Biochemist: The target is an anti-sigma factor antagonist from an Acidobacteriota bacterium: MARRHTRLTPKLRGNSVPLSLTACAVGSVTIIRCSGRIVTGAEADGLRRHVSTLLPDCRDIVLHLGSVAFIDSTGMGTLARLLTSARRCGGDVKLCNVTGEILKVLHITRLNTLFQIHESEEAAVSSFSQGMPGRRVARV

The starting binder is a nanobody of 116 residues: EVQLVESGGGLVQAGGSLGLSCSASGLVSSISYIGWYRQAPGKQREFVARIYSTGFPLYADTVKGRFTISRDNAKNTVYLQMNSLKPEDTAVYYCSSKTFSRRDYWGQGTLVTVSS

The predicted pose of the binder on its target:
Amino acid sequence: MARRHTRLTPKLRGNSVPLSLTACAVGSVTIIRCSGRIVTGAEADGLRRHVSTLLPDCRDIVLHLGSVAFIDSTGMGTLARLLTSARRCGGDVKLCNVTGEILKVLHITRLNTLFQIHESEEAAVSSFSQGMPGRRVARV
Amino acid sequence: EVQLVESGGGLVQAGGSLGLSCSASGLVSSISYIGWYRQAPGKQREFVARIYSTGFPLYADTVKGRFTISRDNAKNTVYLQMNSLKPEDTAVYYCSSKTFSRRDYWGQGTLVTVSS
Repeated sequence: MARRHTRLTPKLRGNSVPLSLTACAVGSVTIIRCSGRIVTGAEADGLRRHVSTLLPDCRDIVLHLGSVAFIDSTGMGTLARLLTSARRCGGDVKLCNVTGEILKVLHITRLNTLFQIHESEEAAVSSFSQGMPGRRVARV
Repeated sequence: EVQLVESGGGLVQAGGSLGLSCSASGLVSSISYIGWYRQAPGKQREFVARIYSTGFPLYADTVKGRFTISRDNAKNTVYLQMNSLKPEDTAVYYCSSKTFSRRDYWGQGTLVTVSS
């Protein structure tokens, strides 16, 4: 017997916010704009799967974190895994628009020492094409 | 071996819409992605959009928000819906695929003309 729900979507106060990813190419650089939470579960798995699908074709990656409200330990580990995967392909993962809350977490975990972090999307993209000094390694 | 056939090109007024399709045949299970490039007279061929076998799309920044790529797995066909067309979108549009073994295949091209 099928159960009917005429009105069941009250406003909920939960910590679960879907993660939304959009990708676009600027030259050889792929920008992935992240919105929501990068946390244990479908969110972190989705980020890993979608970015891994783009490799090795799209090896120079910018993650725009300006609309990311929260990252847990699984999300931080996912960022580190993606960095390693991109570098194995001869590319890199750079971050841009990191909010103060997320930046504090990067500092506490020392992941800020692994990533180039740029103030803007444009700066991050330019850092790939201009050969700017930094942590870019020709081979991983 | 993969064969790609484009269709849907034509003449359209600026601000208008046009849909392209690309039908894939042959060893379609080997395809990693299908996408579109375009070449305007006197210019280099440029990337437009692609869609991976996982269903994940990637767009050139110049077309994002105006163009939508999609696929119909049952028909082995990829579609490019082009909205808000500009004269700058005038080009020959090529369907392109890359296999998991990194082989490239190209269609013959279809002309899109956007008049002002």

Where do they meet?

Structural biologist: The site spans a target strand carrying Ala23 to Val26, a helix bearing His50, Thr53 and Leu54, and the following loop, Leu55 to Cys58. Numbering is sequential along each chain, with no antibody scheme. The binder's CDR2 lies against strand and helix, its framework residues Phe47, Asp61 and Lys64 line the strand, and Arg102 in its CDR3 reaches the loop. All the structures and binding effects we discuss are computed, not measured.

Biochemist: The starting design is our baseline. True or false: with Y52F, the binder no longer binds as well.

Structural biologist: True, it is predicted to bind far less well. The binder's Tyr52, in CDR2, rests against target Thr53 and Leu54. Phenylalanine removes only the hydroxyl, yet no reliable complex emerges, and the contacts don't explain why. The baseline stays.

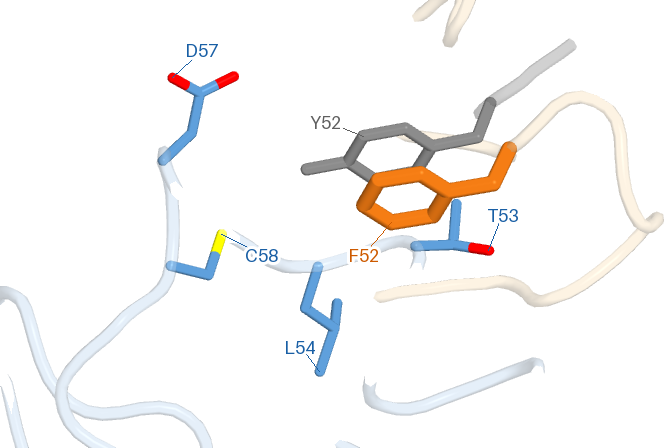
Y52F near target Thr53, Leu54, Asp57 and Cys58, with the old side chain gray, the new one orange and target residues blue. The close-ups each come from a single predicted structure, whose polar contacts are dashed; the text goes by what most predictions agree on, which may be fewer bonds.

Biochemist: Is R50F with Y59Q likely to make the binder stickier?

Structural biologist: No, likely far less sticky. In CDR2, Arg50 grazes target Asp57 and Cys58, while Tyr59 hydrogen-bonds to target Ala25, backbone to backbone. With a charge gone from one position and a ring from the other, the binder can't be placed with confidence. Either substitution could be responsible.

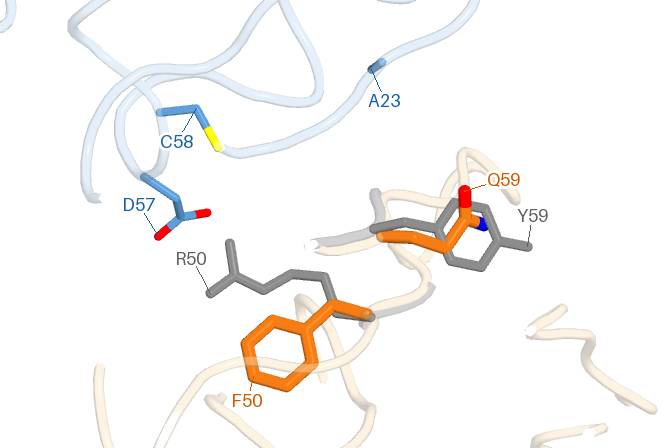
R50F and Y59Q laid onto the baseline pose, beside target Ala23, Asp57 and Cys58.

Biochemist: True or false: the Y52S, L58M variant binds less tightly than the baseline.

Structural biologist: True, far less tightly in the prediction. Serine removes the ring that meets the target helix, and flexible methionine replaces the CDR2 leucine lying against target Ala23 and Cys24. Both could loosen the packing, but there is no trustworthy pose to check.

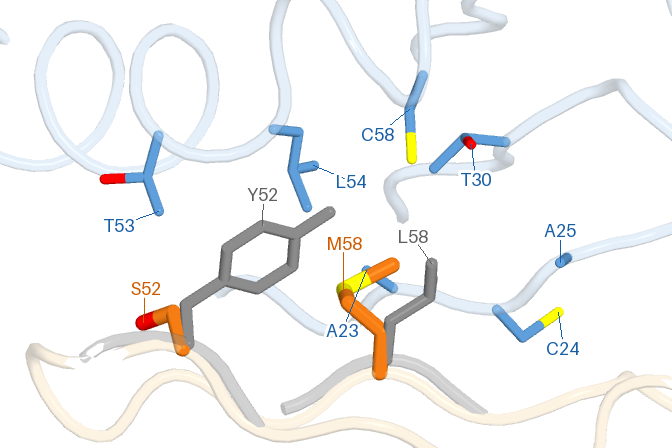
Y52S and L58M overlaid on the baseline pose, with target Ala23, Cys24, Thr53 and Leu54.

Biochemist: What happens to binding with R50Y and F56Y?

Structural biologist: It likely drops sharply, with no dependable binding mode. The binder's Phe56, in CDR2, nestles among target Ala23, His50 and Leu54. A hydroxyl may be unwelcome in that largely nonpolar spot, though losing the binder's Arg50 could matter as much.

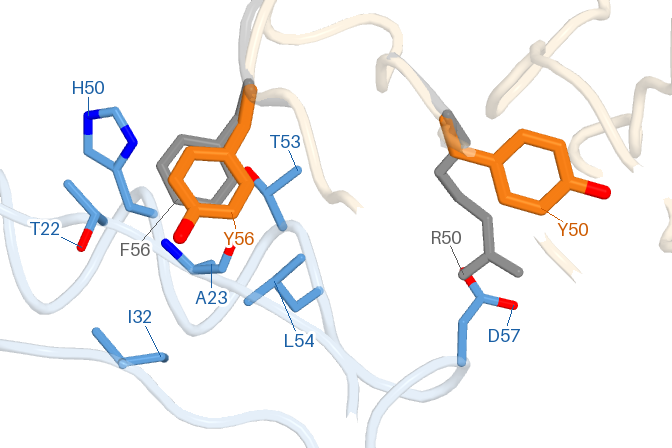
R50Y and F56Y laid onto the baseline pose, near target Ala23, His50, Leu54 and Asp57.

Biochemist: Claim: R50Y with Y52F makes a better binder than the baseline. Agree or disagree?

Structural biologist: Disagree; predicted binding is far worse. The binder gives up a positive charge near target Asp57 and the hydroxyl on its helix-facing ring, and finds no convincing fit. Y52F alone already does that to this baseline, so we learn little about R50Y.

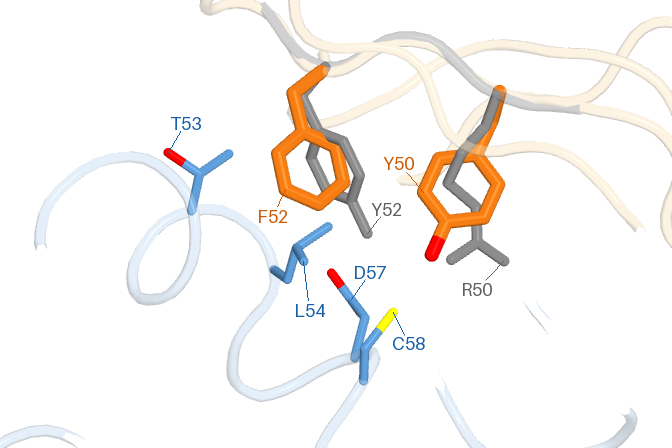
R50Y and Y52F overlaid on the baseline pose, with target Thr53, Leu54, Asp57 and Cys58.

Biochemist: True or false: with L58H, the binder no longer holds the target as well.

Structural biologist: True, it is expected to bind less well. The binder's Leu58 sits against target Ala23 and Cys24, whereas histidine contacts and hydrogen-bonds to target Asp57 in a different pose. A polar ring probably suits that nonpolar patch of strand poorly.

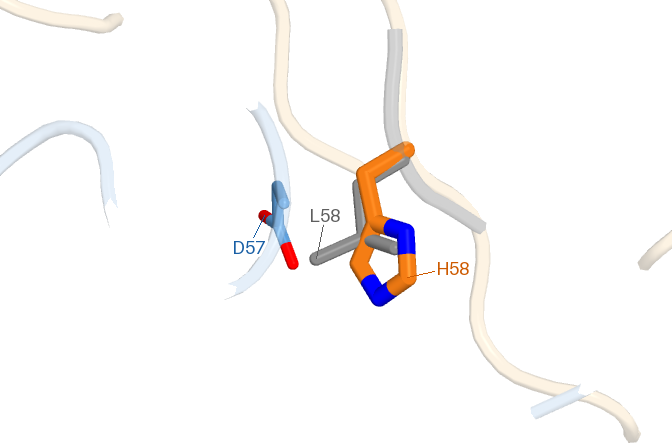
L58H beside target Asp57, with the old binder laid onto the new pose.

Biochemist: Is Y33K likely to make it stickier?

Structural biologist: No, likely less sticky. Tyr33, in CDR1, only brushes target Asp57, while lysine lies against it and forms a salt bridge. That looks attractive, so the contacts don't explain the decline. Perhaps the bridge fails to repay the cost of stripping water from the charges.

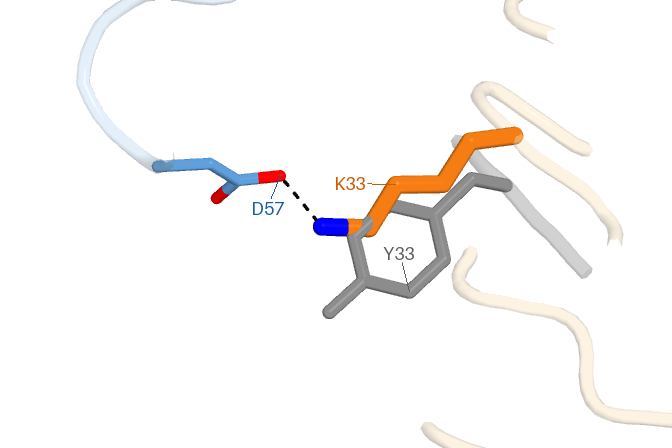
Y33K next to target Asp57.

Biochemist: True or false: the R50L, Y59L variant binds less tightly than the baseline.

Structural biologist: True, modelled binding is far weaker, with no credible pose. Leucine can't offer the charge that binder Arg50 holds near target Asp57. At binder position 59 it could in principle keep the backbone bond to target Ala25, but the two effects can't be separated. The starting design remains our baseline.

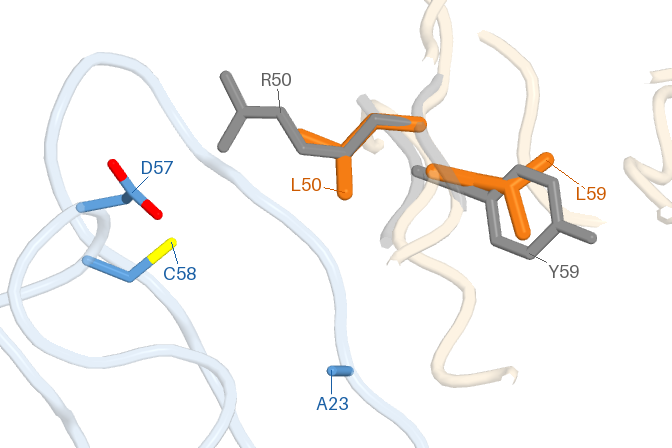
R50L and Y59L laid onto the baseline pose, near target Ala23, Asp57 and Cys58.

Biochemist: What happens to binding with S32Q and Y59R?

Structural biologist: It likely goes up, and this variant becomes the baseline. Ser32, in CDR1, has no lasting contact, but the longer glutamine hydrogen-bonds to the backbone of target Thr53. The binder's Arg59 keeps tyrosine's backbone bond to target Ala25. The added bond is a plausible cause, although arginine may contribute too.

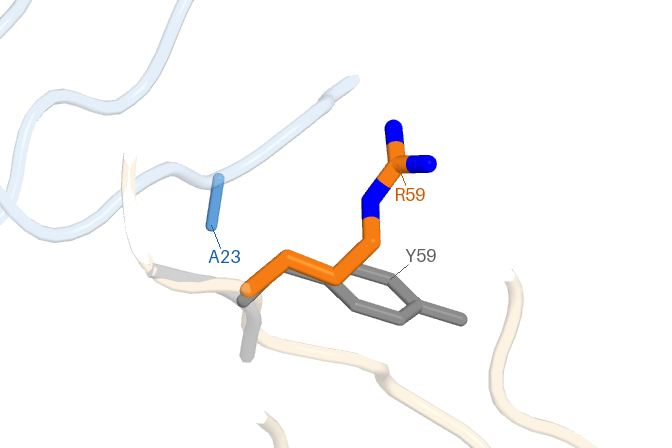
Y59R beside target Ala23.

Biochemist: Claim: Q32N with R59Y improves on that baseline. Agree or disagree?

Structural biologist: Disagree; it is predicted to bind worse. Asparagine is a methylene shorter than glutamine and loses the bond to target Thr53, suggesting that reach matters. Tyrosine preserves the backbone bond to target Ala25. Elsewhere, binder Lys64 leaves target Cys24 and the like-charged Arg33, so several things shift together.

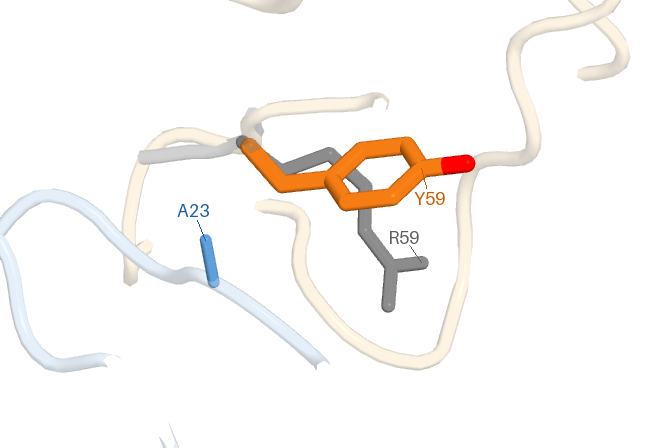
R59Y beside target Ala23.

Biochemist: True or false: with S53D and F56L, the binder no longer matches the baseline.

Structural biologist: False; it is predicted to bind better, and both substitutions carry forward. In CDR2, Ser53 has no steady partner, whereas aspartate accepts a hydrogen bond from target Thr53. The smaller Leu56 gives up target Leu21 but retains Ala23, His50 and Leu54. Hydrogen bonds also appear from binder Tyr33 to target Asp57, binder Thr54 to target His50, and between the backbones of binder Arg59 and target Ala23. The loops may simply seat better.

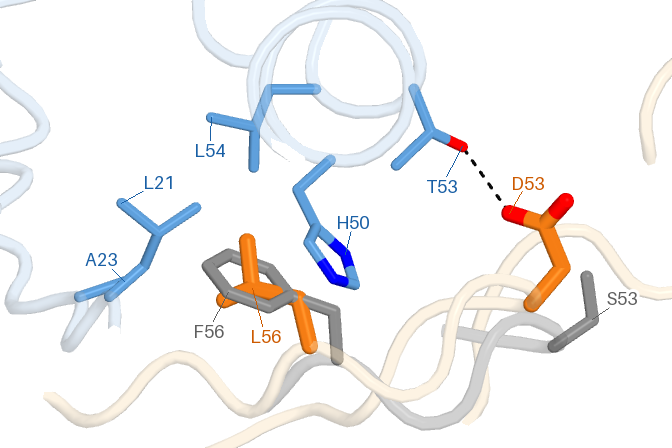
S53D and F56L with target Leu21, Ala23, His50, Thr53 and Leu54.

Biochemist: Is D53G likely to make this baseline stickier?

Structural biologist: No, likely much less sticky. Glycine has no side chain to bond with target Thr53, and its extra backbone freedom may also unsettle CDR2.

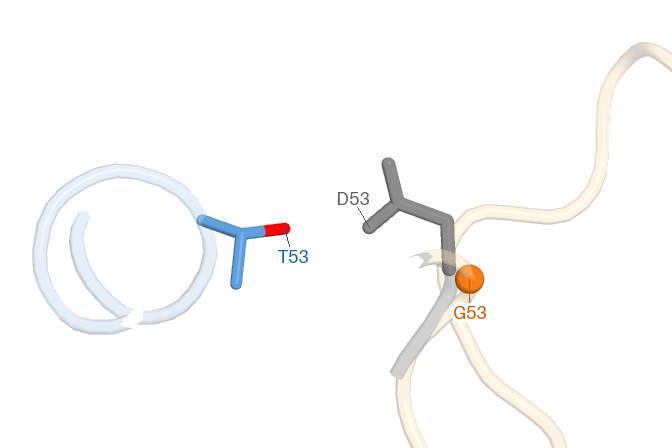
D53G next to target Thr53.

Biochemist: True or false: the D53Q variant binds less tightly than the baseline.

Structural biologist: True, computed binding weakens, though less than with glycine. Glutamine can form hydrogen bonds, yet it makes no steady contact with target Thr53. Aspartate's shorter length, its charge, or both seem to suit this spot, so it stays.

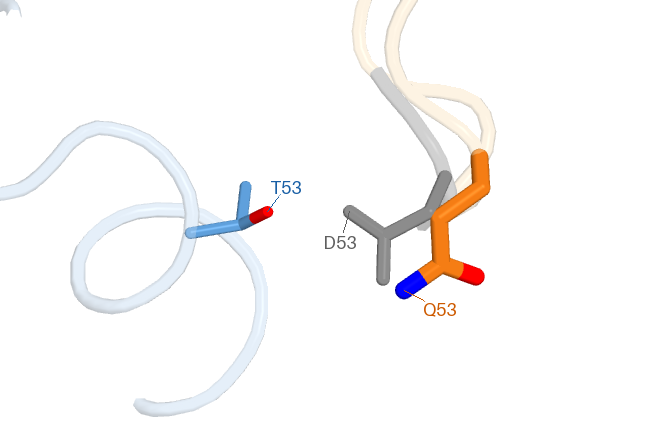
D53Q next to target Thr53.

Biochemist: What happens to binding in the Y52R variant?

Structural biologist: It likely falls steeply, and the binder's placement becomes uncertain. A flexible, charged chain is probably a poor replacement for a flat ring against target Thr53 and Leu54.

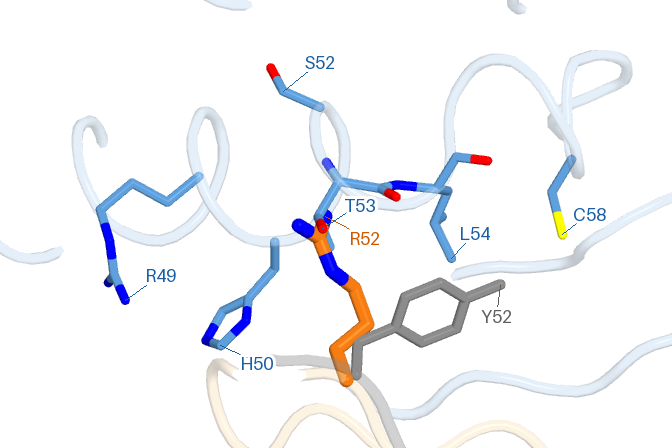
Y52R overlaid on the baseline pose, near target Arg49, His50, Thr53 and Leu54.

Biochemist: Claim: the Q32S, L56F variant is a better binder than the baseline. Agree or disagree?

Structural biologist: Disagree; it is expected to bind worse. Serine loses the bond to the backbone of target Thr53, and phenylalanine trades target Leu54 for Leu21. The binder's Tyr33, Asp53 and Thr54 also lose their hydrogen bonds to the target. Having aspartate in place evidently doesn't secure that network, though either reversion might disrupt it.

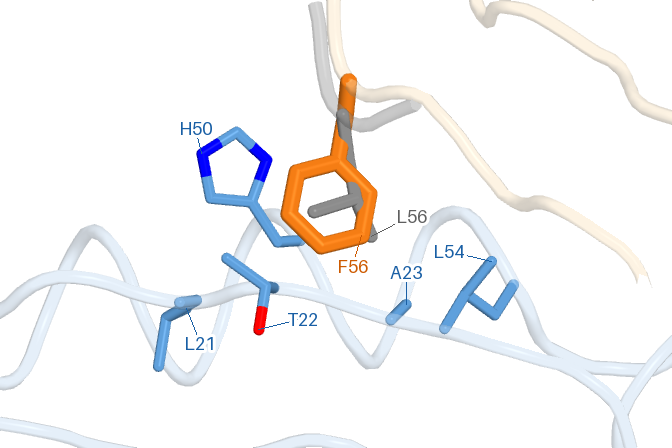
L56F among target Leu21, Thr22, Ala23, His50 and Leu54.

Biochemist: True or false: with R50Y and R102N, the binder no longer binds as well.

Structural biologist: True, it is predicted to bind far less well, without a reliable pose. Binder Arg50 only skims target Cys58, but binder Arg102 leans on target Pro56 and forms a salt bridge with Asp57, which neutral asparagine can't do. That loss may hurt, but every variant replacing Arg50 has fared badly too.

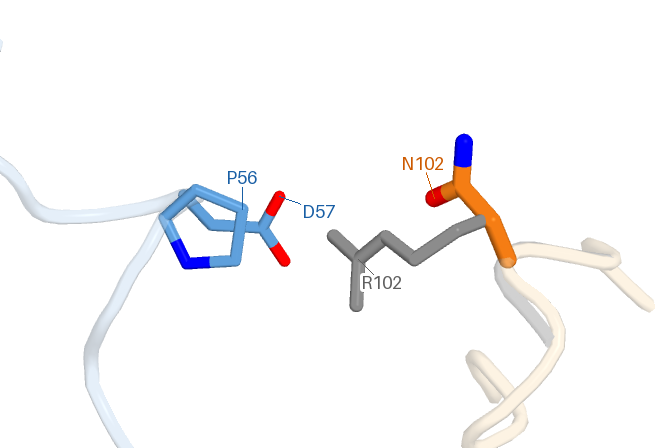
R102N laid onto the baseline pose, beside target Pro56 and Asp57.

Biochemist: Is Y52F likely to make the current baseline stickier?

Structural biologist: Yes, likely stickier, and it carries forward. Phenylalanine keeps the packing against target Thr53 and Leu54, and binder Gln32 gains a hydrogen bond to the backbone of target Leu55. Some contacts go: binder Leu56 with target Leu54, binder Lys98 with target Asp57, and binder Arg59's backbone bond to target Ala23. This same substitution is very damaging in the starting design. Perhaps the intervening substitutions steady the loops enough for a purely nonpolar ring to pay off.

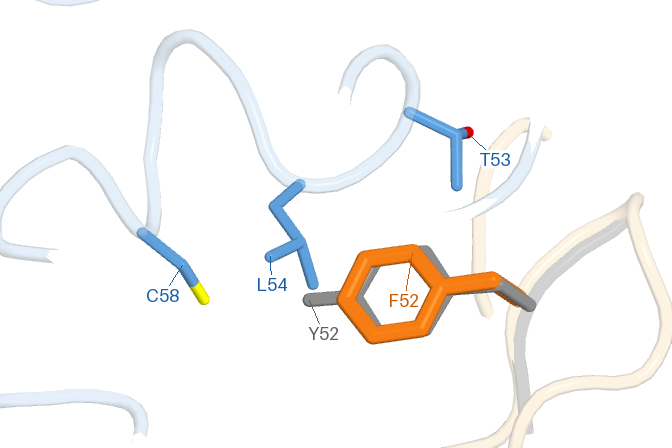
Y52F with target Thr53, Leu54 and Cys58.

Biochemist: True or false: the P57V, R59F variant binds less tightly than this baseline.

Structural biologist: True, far less tightly by prediction, so neither is kept. In CDR2, valine grazes target Ala23 just as proline does, and phenylalanine retains the backbone bond to target Ala25. These contacts don't account for the drop; losing proline's rigidity or arginine's charge might.

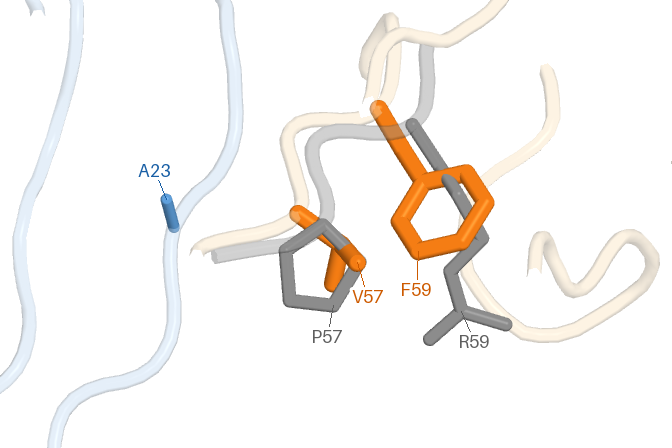
P57V and R59F beside target Ala23.

Biochemist: Which design comes out best overall?

Structural biologist: The one carrying S32Q, Y52F, S53D, F56L and Y59R. It is predicted to bind far better than the start, with a confidently modelled interface. Its sequence is: EVQLVESGGGLVQAGGSLGLSCSASGLVSSIQYIGWYRQAPGKQREFVARIFDTGLPLRADTVKGRFTISRDNAKNTVYLQMNSLKPEDTAVYYCSSKTFSRRDYWGQGTLVTVSS

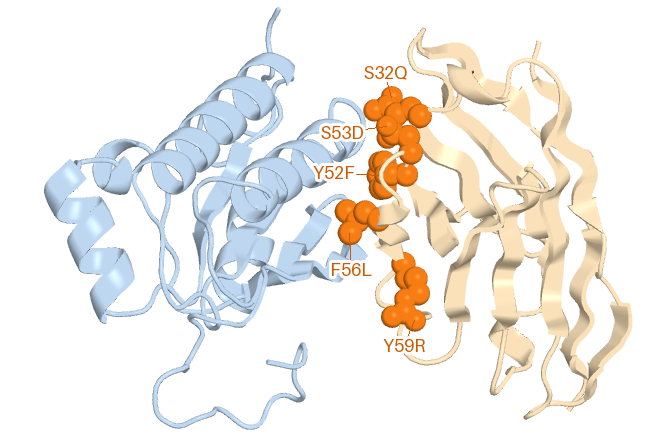
The whole final complex, with the target pale blue, the binder pale orange and side chains that differ from the start as orange spheres.

Biochemist: So what does this target want from a binder?

Structural biologist: The predictions favor a nonpolar center ringed by well-placed polar groups. At the center, the binder needs an aromatic ring at 52 against target Thr53 and Leu54, with phenylalanine preferred only in the later background, and does best with leucines at 56 and 58 around target Ala23. Along the helix, the favored binder residues are Gln32, long enough to reach the target backbone, and Asp53, bonded to target Thr53, with binder Thr54 bonding to target His50.

On the strand, the backbones of binder Arg59 and Asp61 pair with target Ala25, supported by packing from binder Phe47 and Lys64. At the loop, binder Tyr33 and Arg102 engage target Asp57.

The predictions argue against arginine at binder position 52, glycine or glutamine at 53, histidine at 58 and lysine at 33. They also counsel keeping the binder's Arg50, Pro57 and Arg102, although these are only ever changed alongside another residue. A new polar contact alone doesn't ensure better predicted binding, and each substitution has to be judged with the neighbors it will actually have.